User: A strand edge and a greasy helix face lie side by side on this target, with charged residues around them. A binder has to satisfy the strand's backbone, cover small aliphatic side chains and place its charges carefully. The target is the bacterial UPF0237 protein E7000_07055, the binder is a nanobody, and residues are numbered sequentially along each chain.

Target sequence: MRCVLSVLGKDITGIVARVATTLAESGANIVDIRQSLLGEIFSMTMIVDLDEATAGFNEVQERLDGDAEALGVQIKLQREDLFLSMYKI

Starting binder sequence: QVQLVESGGGLVQVGGSLRLSCVVSGSVDSILLMGWYRQAPGKRREMVADIDSSGSTIYAGSVKGRFTISRDNAKKTSYLQMNNVKPEDTGVYYCRLISNKEYWGQGTQVTVSS

Computed backbone of the complex, before any changes:
């Protein structure tokens, strides 16, 4: 299941490492990643493939919510198909 | 084409030391993260250590104080120094690279024997 993962917040050390670790331990693959730092504002977008046999969407989202709290950033996980359908209506 | 080649795996006695290397070949954009993961039989793959572009490191709790990750940007290589190894350190060790996407090595076996 392909998802869009978005991170937004104040730049701190370890954001990429923490999110990437959570994805790897959940059996998810990072297909594409872009990030930018504008002053103190960090933003990152990933395209990820989830392996639902290892961890489903809700489980991965809960783990990422824990990362967001620990890092003090916003993290959103959205199914790609639902994301794209919003622009076709 | 980007390839990751691990080396340095093998047999090591409990309390011993081993150094793993991961060489990145091919053209790769900015490297955001290099890391080492391991998988023991019947277990999930787990993070061992990560190092980012600033040189900041993160370790699994089970290896803190025993393992050290480092990188050589000129050689496009990451290293995992494994000291005071324990039986639970046995497994296949994988190198991971994150740039515009993730890349994985094929893995190198580490076996800790008494």
């Amino acid at each position: 299941m392909r998802c869009v993962l978005s991170v937004l917040g104040k730049d701190i050390t370890g954001i990429v490492a923490r999110v990437a670790t959570t994805l790897a331990e959940s059996g998810a693959n990072i297909v594409d990643i872009r990030q930018s730092l504008l002053g103190e504002i960090f933003s990152m977008t990933m395209i990820v493939d989830l392996d639902e046999a290892t961890a489903g969407f809700n489980e991965v989202q809960e783990r990422l919510d824990g990362d967001a709290e620990a890092l003090g950033v916003q993290i959103k996980l959205q199914r790609e198909d639902l994301f794209l359908s919003m622009y076709k209506i | 084409q980007v390839q990751l080649v691990e080396s340095g795996g093998g047999l090591v006695q409990v309390g011993g030391s081993l150094r793993l290397s991961c060489v990145v070949s091919g053209s790769v954009d900015s490297i955001l993260l290099m890391g080492w993961y391991r998988q023991a039989p019947g277990k999930r793959r787990e993070m061992v250590a990560d190092i980012d572009s600033s040189g900041s490191t993160i370790y699994a709790g089970s290896v803190k104080g025993r393992f050290t990750i480092s990188r050589d940007n000129a050689k496009k290589t990451s290293y995992l120094q494994m000291n005071n190894v324990k039986p639970e350190d046995t497994g296949v060790y994988y190198c991971r690279l994150i740039s515009n996407k993730e890349y994985w090595g094929q893995g190198t076996q580490v076996t800790v024997s008494s």

How does the starting binder meet this surface?

Reply: Mostly through its first and third loops. Binder Leu32 rests on the target's Ile33 and Gln35, and binder Leu33 on the target's Ala17. In the third loop, binder Asn100 pairs backbone to backbone with the target's Ile33. Binder Glu102 does the same with the target's Ile30, and its side chain also hydrogen-bonds to that residue's backbone. Binder Arg96 reaches the backbone of the target's Ala20, and binder Asp50 bonds to the target's Thr21. Structures and binding changes alike are a computational model's predictions, not observations.

User: Take a variant with methionine in place of Leu32, glutamate in place of Asp52 and aspartate in place of Asn100. How does it compare with the start?

Reply: The modelled interface improves, so all three changes carry forward and this variant becomes the incumbent. Met32 keeps the target's Ile33 and Gln35 and adds Val16. Glu52 hydrogen-bonds to the backbone of the target's Gly14 and covers Ala17, where Asp52 made only slight contact with Thr13 and Gly14. Asp100 keeps the backbone pairing with Ile33. Longer side chains at 32 and 52 probably reach more of the surface, though the three changes are not separated.

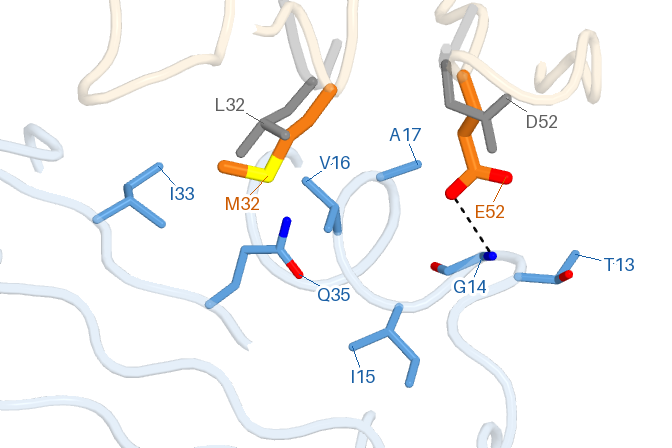
Close-up of methionine in place of Leu32 and glutamate in place of Asp52 (old side chains gray, new ones orange), with target residues including Val16, Ala17 and Ile33 in blue. Dashes in these pictures mark polar contacts in a single prediction; the text goes by what most predictions agree on, which may be fewer bonds.

User: What if leucine replaces Met32, aspartate replaces Glu52, and glycine replaces Ser56 in the second loop?

Reply: This variant is predicted to destabilize the complex strongly, and the incumbent stays. The binder shifts on the target: Leu32 now lies against Ile30, Val31 and Asp32, while Asp52 only grazes Arg34. Binder Arg96 loses Ala20 and binder Lys101 loses Val31, although binder Ile98 gains Ile33. Ser56 had only a faint contact with Thr13, and Gly56 has none that lasts. Glycine may loosen the loop, but the three changes cannot be told apart.

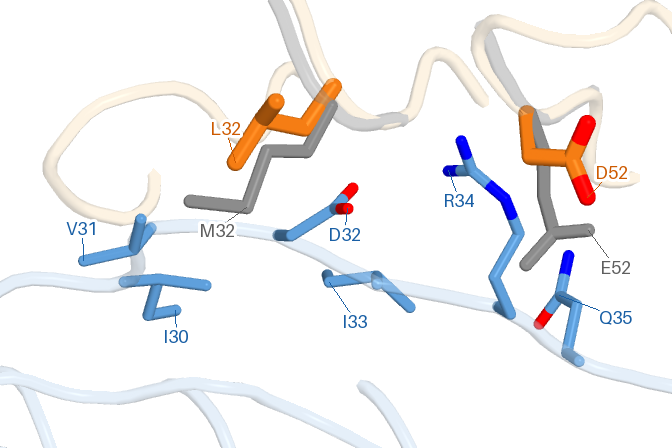
Close-up of leucine in place of Met32 and aspartate in place of Glu52, with the old binder laid onto the new pose and target residues Ile30 to Gln35 drawn.

User: In the third loop, consider glycine in place of Arg96 together with arginine in place of Lys101.

Reply: The modelled interface deteriorates, and the incumbent is kept. Arg96 had bonded to the backbone of the target's Ala20 and lain against that residue; Gly96 has no lasting contact. Arg101 touches Ile30 through Ile33 only lightly, whereas Lys101 sat firmly on Val31. Binder Arg44 does gain a salt bridge with the target's Glu59, evidently not enough to compensate. Glycine's extra flexibility may be part of the cost, but Arg101 could contribute too.

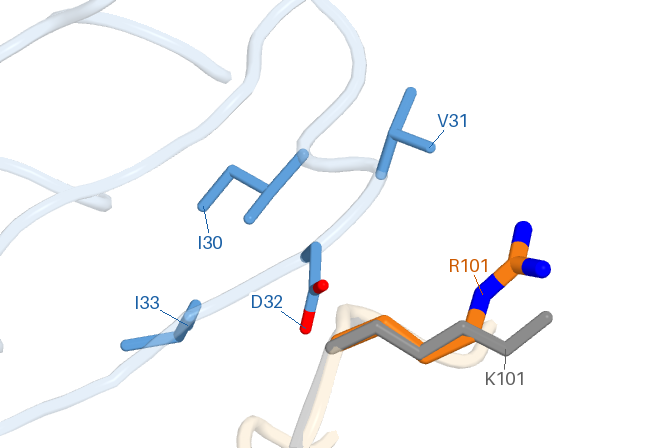
Close-up of arginine in place of Lys101, with target residues Ile30, Val31, Asp32 and Ile33.

User: And phenylalanine in place of Ile98, lysine in place of Asp100 and glutamine in place of Glu102?

Reply: A large predicted loss, so the incumbent stands. The model settles on no pose it trusts, which leaves no new contacts to interpret. At stake were Ile98's light touches on the target's Val16, Ala20, Ile30 and Ile33, the backbone pairing of residue 100 with Ile33, and Glu102's contacts with Asn29 and Ile30. Glutamine removes the negative charge at 102, which may weaken the hold on Ile30's backbone, but any of the three changes could matter.

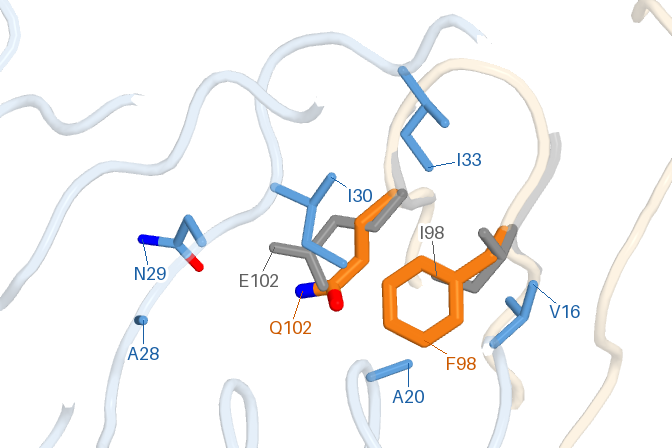
Close-up of glutamine in place of Glu102 and phenylalanine in place of Ile98, with the variant laid onto the earlier design's pose and target residues including Ala20, Asn29 and Ile30.

User: What about tyrosine in place of Met32, with methionine in place of Arg96?

Reply: The complex is predicted to be far less stable, and the incumbent remains. Tyr32 keeps the target's Gln35 but gives up Val16 and Ile33. Met96 makes no steady contact, so Arg96's hold on Ala20 disappears. Tyrosine's rigid, partly polar ring probably suits this aliphatic patch less well than methionine's flexible chain, though the change at 96 is a second possible cause.

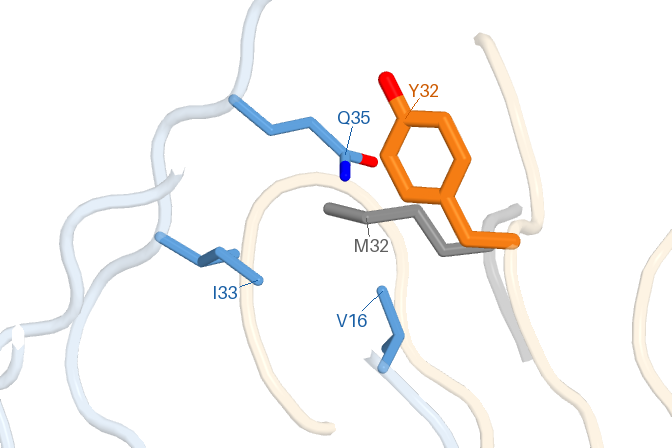
Close-up of tyrosine in place of Met32, with target residues Val16, Ile33 and Gln35.

User: Suppose valine replaces Ile98 and lysine replaces Glu102.

Reply: The modelled interface deteriorates sharply, without a reliable pose, and the incumbent is unchanged. Valine is only slightly smaller than isoleucine, whose contacts were light anyway. Lysine reverses the charge of the residue that holds the target's Ile30 backbone and lies against Asn29. That reversal is the likelier problem, though the pairing of changes leaves it unproven.

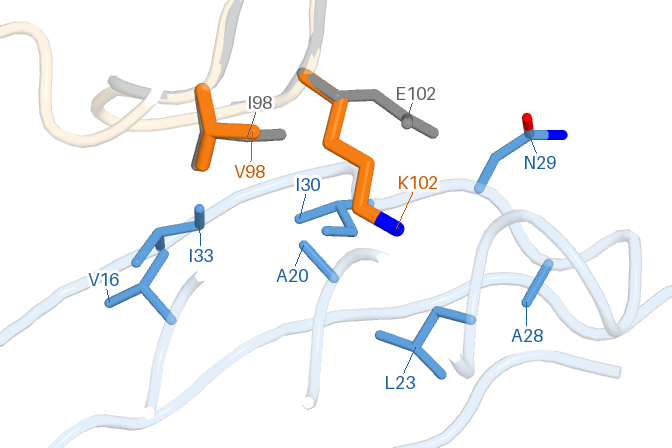
Close-up of lysine in place of Glu102 and valine in place of Ile98, with the variant laid onto the earlier design's pose and target residues including Val16, Asn29 and Ile30.

User: Then threonine in place of Asp100 and arginine in place of Glu102?

Reply: Again the variant is predicted to destabilize the complex badly; no trustworthy pose emerges and the incumbent holds. Asp100 had paired through its backbone with the target's Ile33, something threonine could in principle also do. Arginine puts a positive charge where Glu102 was negative, which is the plainer suspect, but the two changes are not isolated.

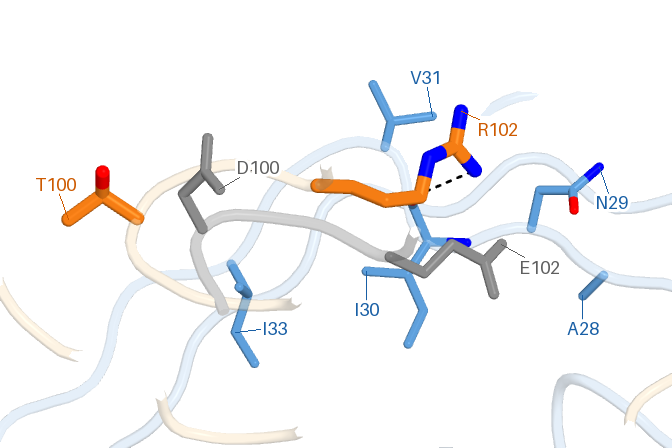
Close-up of arginine in place of Glu102 and threonine in place of Asp100, with target residues including Asn29, Ile30 and Ile33.

User: Try asparagine in place of Arg96 and aspartate in place of Glu102.

Reply: The modelled interface improves, and both changes carry forward into a new incumbent. Asn96 touches nothing steadily, so the contacts with the target's Ala20 are lost. Asp102 keeps everything Glu102 had: the backbone pairing with Ile30, the side-chain bond to that residue's backbone, and contact with Asn29 and Ile30. Binder Arg44 now bonds to the backbone of Thr54 and forms a salt bridge with Glu59. Those opposite charges may help, but the same salt bridge appeared in the weaker variant with Gly96 and Arg101, so it cannot be the whole explanation.

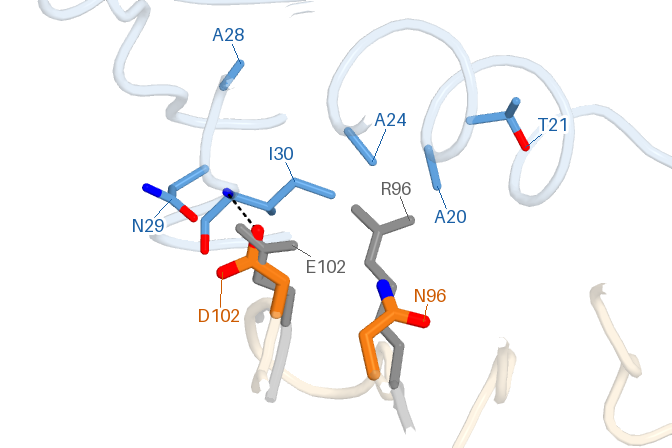
Close-up of aspartate in place of Glu102 and asparagine in place of Arg96, with target residues including Ala20, Asn29 and Ile30.

User: How about valine at two places, replacing Leu33 and Asp102?

Reply: The loss is large, with no dependable pose, so the incumbent stays. Leu33 had covered the target's Ala17, and valine is shorter. At 102, valine has neither the charge nor the hydrogen-bonding side chain that held Ile30's backbone. The second loss is probably the more serious, although the variant cannot prove it.

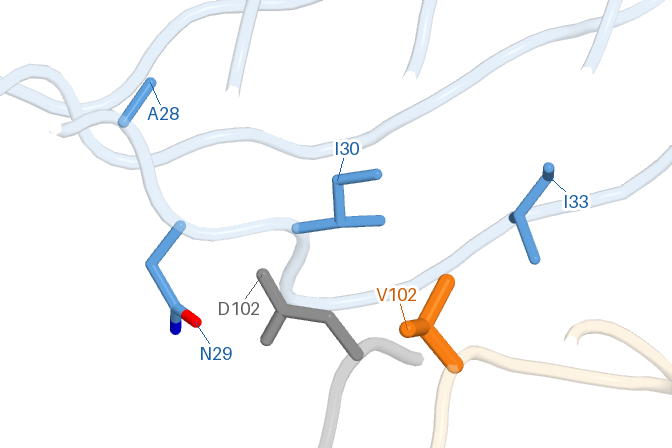
Close-up of valine in place of Asp102, with target residues Ala28, Asn29, Ile30 and Ile33.

User: A subtler pair: aspartate in place of Glu52 and glutamate in place of Asp102.

Reply: Small as the changes look, the complex is predicted to be much less stable, and the incumbent is retained. The model again finds no pose to rely on. Glu52 had made only light contact with the target's Gly14 and Ala17, while Asp102 held Asn29 and Ile30. Charge is preserved at both positions, and both replacements occurred in the starting binder, so the contacts do not explain the size of the drop.

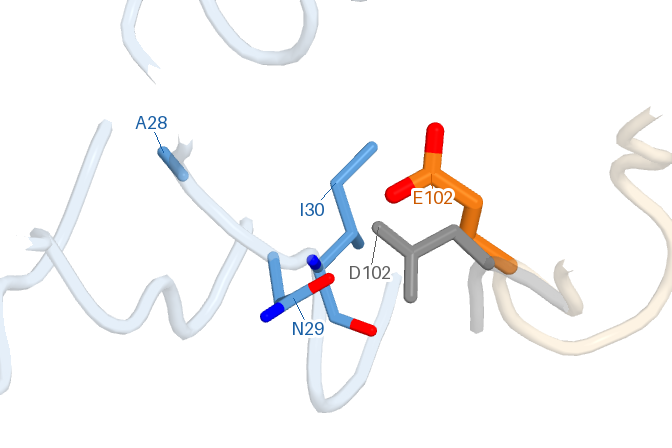
Close-up of glutamate in place of Asp102, with the variant laid onto the earlier design's pose and target residues Ala28, Asn29 and Ile30.

User: What of methionine in place of Leu33, lysine in place of Asp100 and glutamate in place of Asp102?

Reply: The modelled interface deteriorates greatly, and the incumbent survives. Yet much is preserved. Met33 keeps the target's Ala17 and adds Val16, Lys100 retains the backbone pairing with Ile33, and Glu102 still makes both hydrogen bonds to Ile30. What goes is Glu102's contact with Asn29 and binder Met32's with Gln35. The longer glutamate may fit less neatly here, but these modest losses do not fully account for the result.

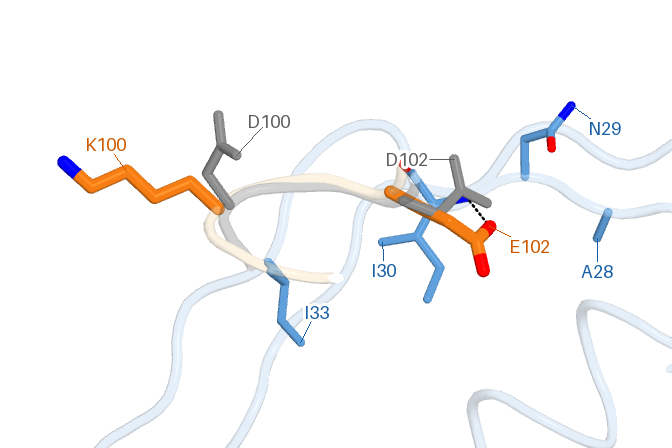
Close-up of glutamate in place of Asp102 and lysine in place of Asp100, with target residues Ala28, Asn29, Ile30 and Ile33.

User: And isoleucine in place of Met32, glycine in place of Asp100 and glutamate in place of Asp102?

Reply: This one is predicted to destabilize the complex, though less severely, and the incumbent stays. Ile32 keeps the target's Val16 but loses Ile33 and Gln35. Gly100 preserves the backbone pairing with Ile33, and Glu102 again loses Asn29. Binder Lys101 leaves Val31, while binder Ile98 gains Ile33 and binder Trp104 bonds to Asn29. Isoleucine is shorter than methionine and may simply reach less, though three changes share the outcome.

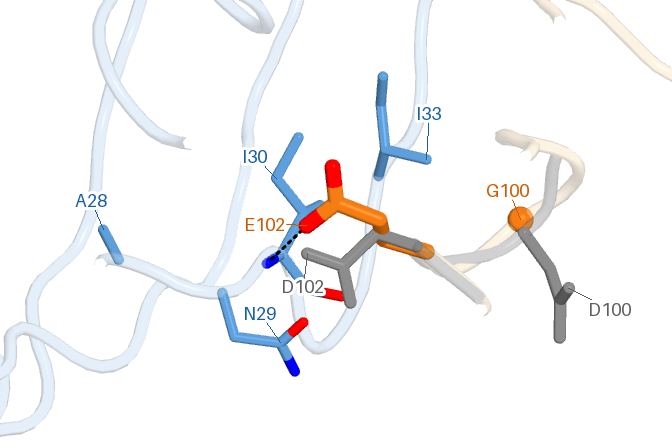
Close-up of glutamate in place of Asp102 and glycine in place of Asp100, with target residues Ala28, Asn29, Ile30 and Ile33.

User: Consider leucine in place of Asp50 and arginine in place of Asp100.

Reply: The modelled interface improves; both changes are kept, giving a new incumbent. Asp50 gives up its hydrogen bond to the target's Thr21, and Leu50 covers Ala17 instead. Arg100 keeps the backbone pairing with Ile33 but sits near the target's Arg34, a like charge that should not help by itself. The greasy contact from Leu50 is the more natural source of the gain, though the pair is not separated.

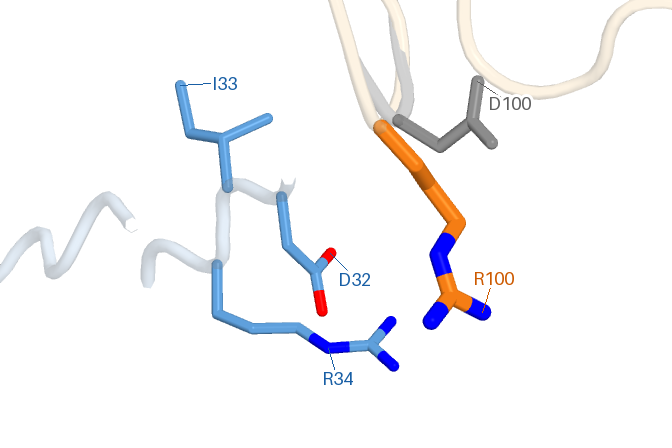
Close-up of arginine in place of Asp100, with target residues Asp32, Ile33 and Arg34.

User: Would asparagine in place of Arg100 and leucine in place of Asp102 relieve that clash of charges?

Reply: It does remove the like charge, but the complex is predicted to be far less stable, so the incumbent stays. Asn100 still pairs with the target's Ile33. Leu102 keeps its backbone pairing and contact with Ile30, but loses the side-chain bonds to Asn29 and to Ile30's backbone. Binder Met32 also slips off Val16. Leucine's side chain cannot hydrogen-bond, which probably matters most.

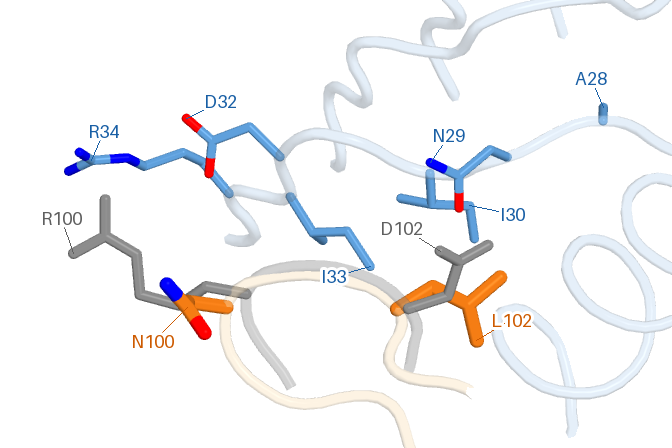
Close-up of leucine in place of Asp102 and asparagine in place of Arg100, with target residues including Asn29, Ile30 and Arg34.

User: What about isoleucine in place of Met32, leucine in place of Ile98 and asparagine in place of Asp102?

Reply: Another steep predicted decline, with no credible pose, leaves the incumbent in place. Met32 had covered the target's Val16, Ile33 and Gln35, and Ile98 had brushed Ala20 and Ile30. Asparagine nearly matches aspartate in size but lacks its charge, so charge at 102 may matter as well as shape. The other two changes prevent a firm conclusion.

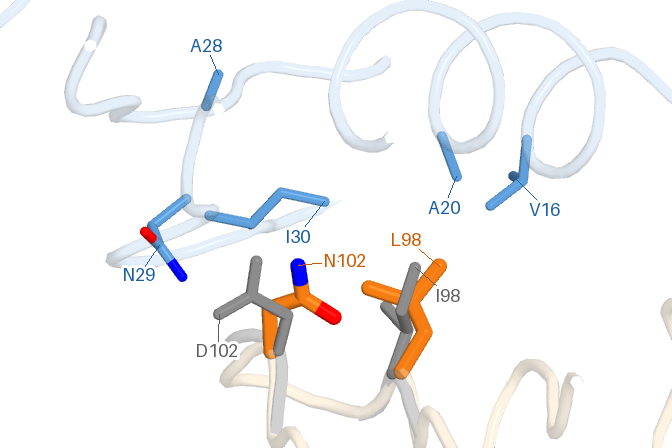
Close-up of asparagine in place of Asp102 and leucine in place of Ile98, with the variant laid onto the earlier design's pose and target residues including Ala20, Asn29 and Ile30.

User: And isoleucine replacing both Arg100 and Asp102?

Reply: The modelled interface collapses to a much poorer prediction, without a reliable pose, and the incumbent is not displaced. Ile100 would remove the like charge near the target's Arg34, but Ile102 cannot make the side-chain bonds to Asn29 and Ile30's backbone. That loss is the likelier cause, though the changes came together.

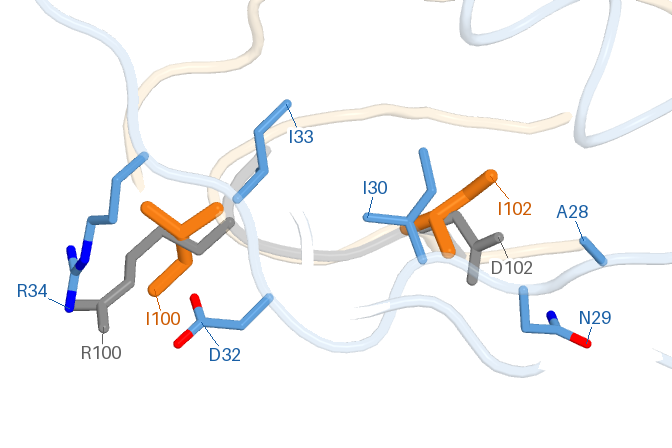
Close-up of isoleucine in place of Asp102 and Arg100, with the variant laid onto the earlier design's pose and target residues including Asn29, Ile30 and Arg34.

User: So which design is best overall?

Reply: The variant that brought in Leu50 and Arg100, predicted to be far better than the start. It also carries Met32, Glu52, Asn96 and Asp102.

Best binder sequence: QVQLVESGGGLVQVGGSLRLSCVVSGSVDSIMLMGWYRQAPGKRREMVALIESSGSTIYAGSVKGRFTISRDNAKKTSYLQMNNVKPEDTGVYYCNLISRKDYWGQGTQVTVSS

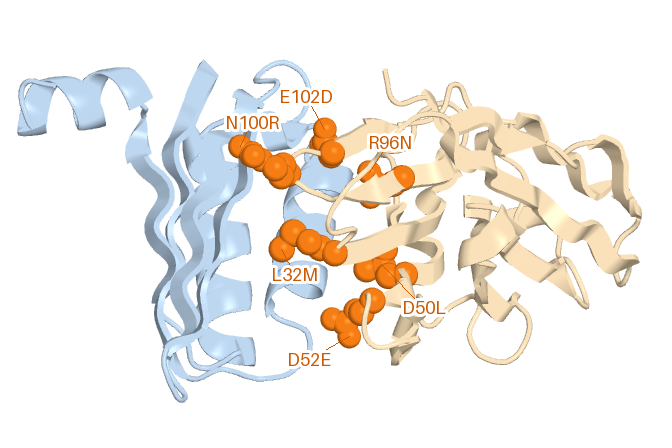
The whole final complex, with the target pale blue, the binder pale orange, and the side chains that differ from the start shown as orange spheres.

User: What does this target want from a binder?

Reply: The predictions favor a short acidic side chain at 102, bonding to the target's Asn29 and the backbone of Ile30. Every neutral or positive replacement there came with a large loss, always alongside other changes. Glutamate served early on, but returning to it later never helped.

At 32, they favor a long, flexible, greasy side chain over Val16, Ile33 and Gln35; methionine outlasted leucine, tyrosine and isoleucine. Leucines at 33 and 50 suit Ala17, and Ile98 is best left alone, since phenylalanine, valine and leucine all appeared in failing sets. Arg44 is worth keeping near Glu59.

Position 100 matters mainly for its backbone pairing with Ile33, which several side chains allow; arginine is in the best design despite the nearby Arg34. Position 96 needs no contact of its own, and asparagine is favored over glycine or methionine, though never tested alone. Above all, avoid losing the acid at 102, and treat each of these lessons as provisional, because the changes always came in groups.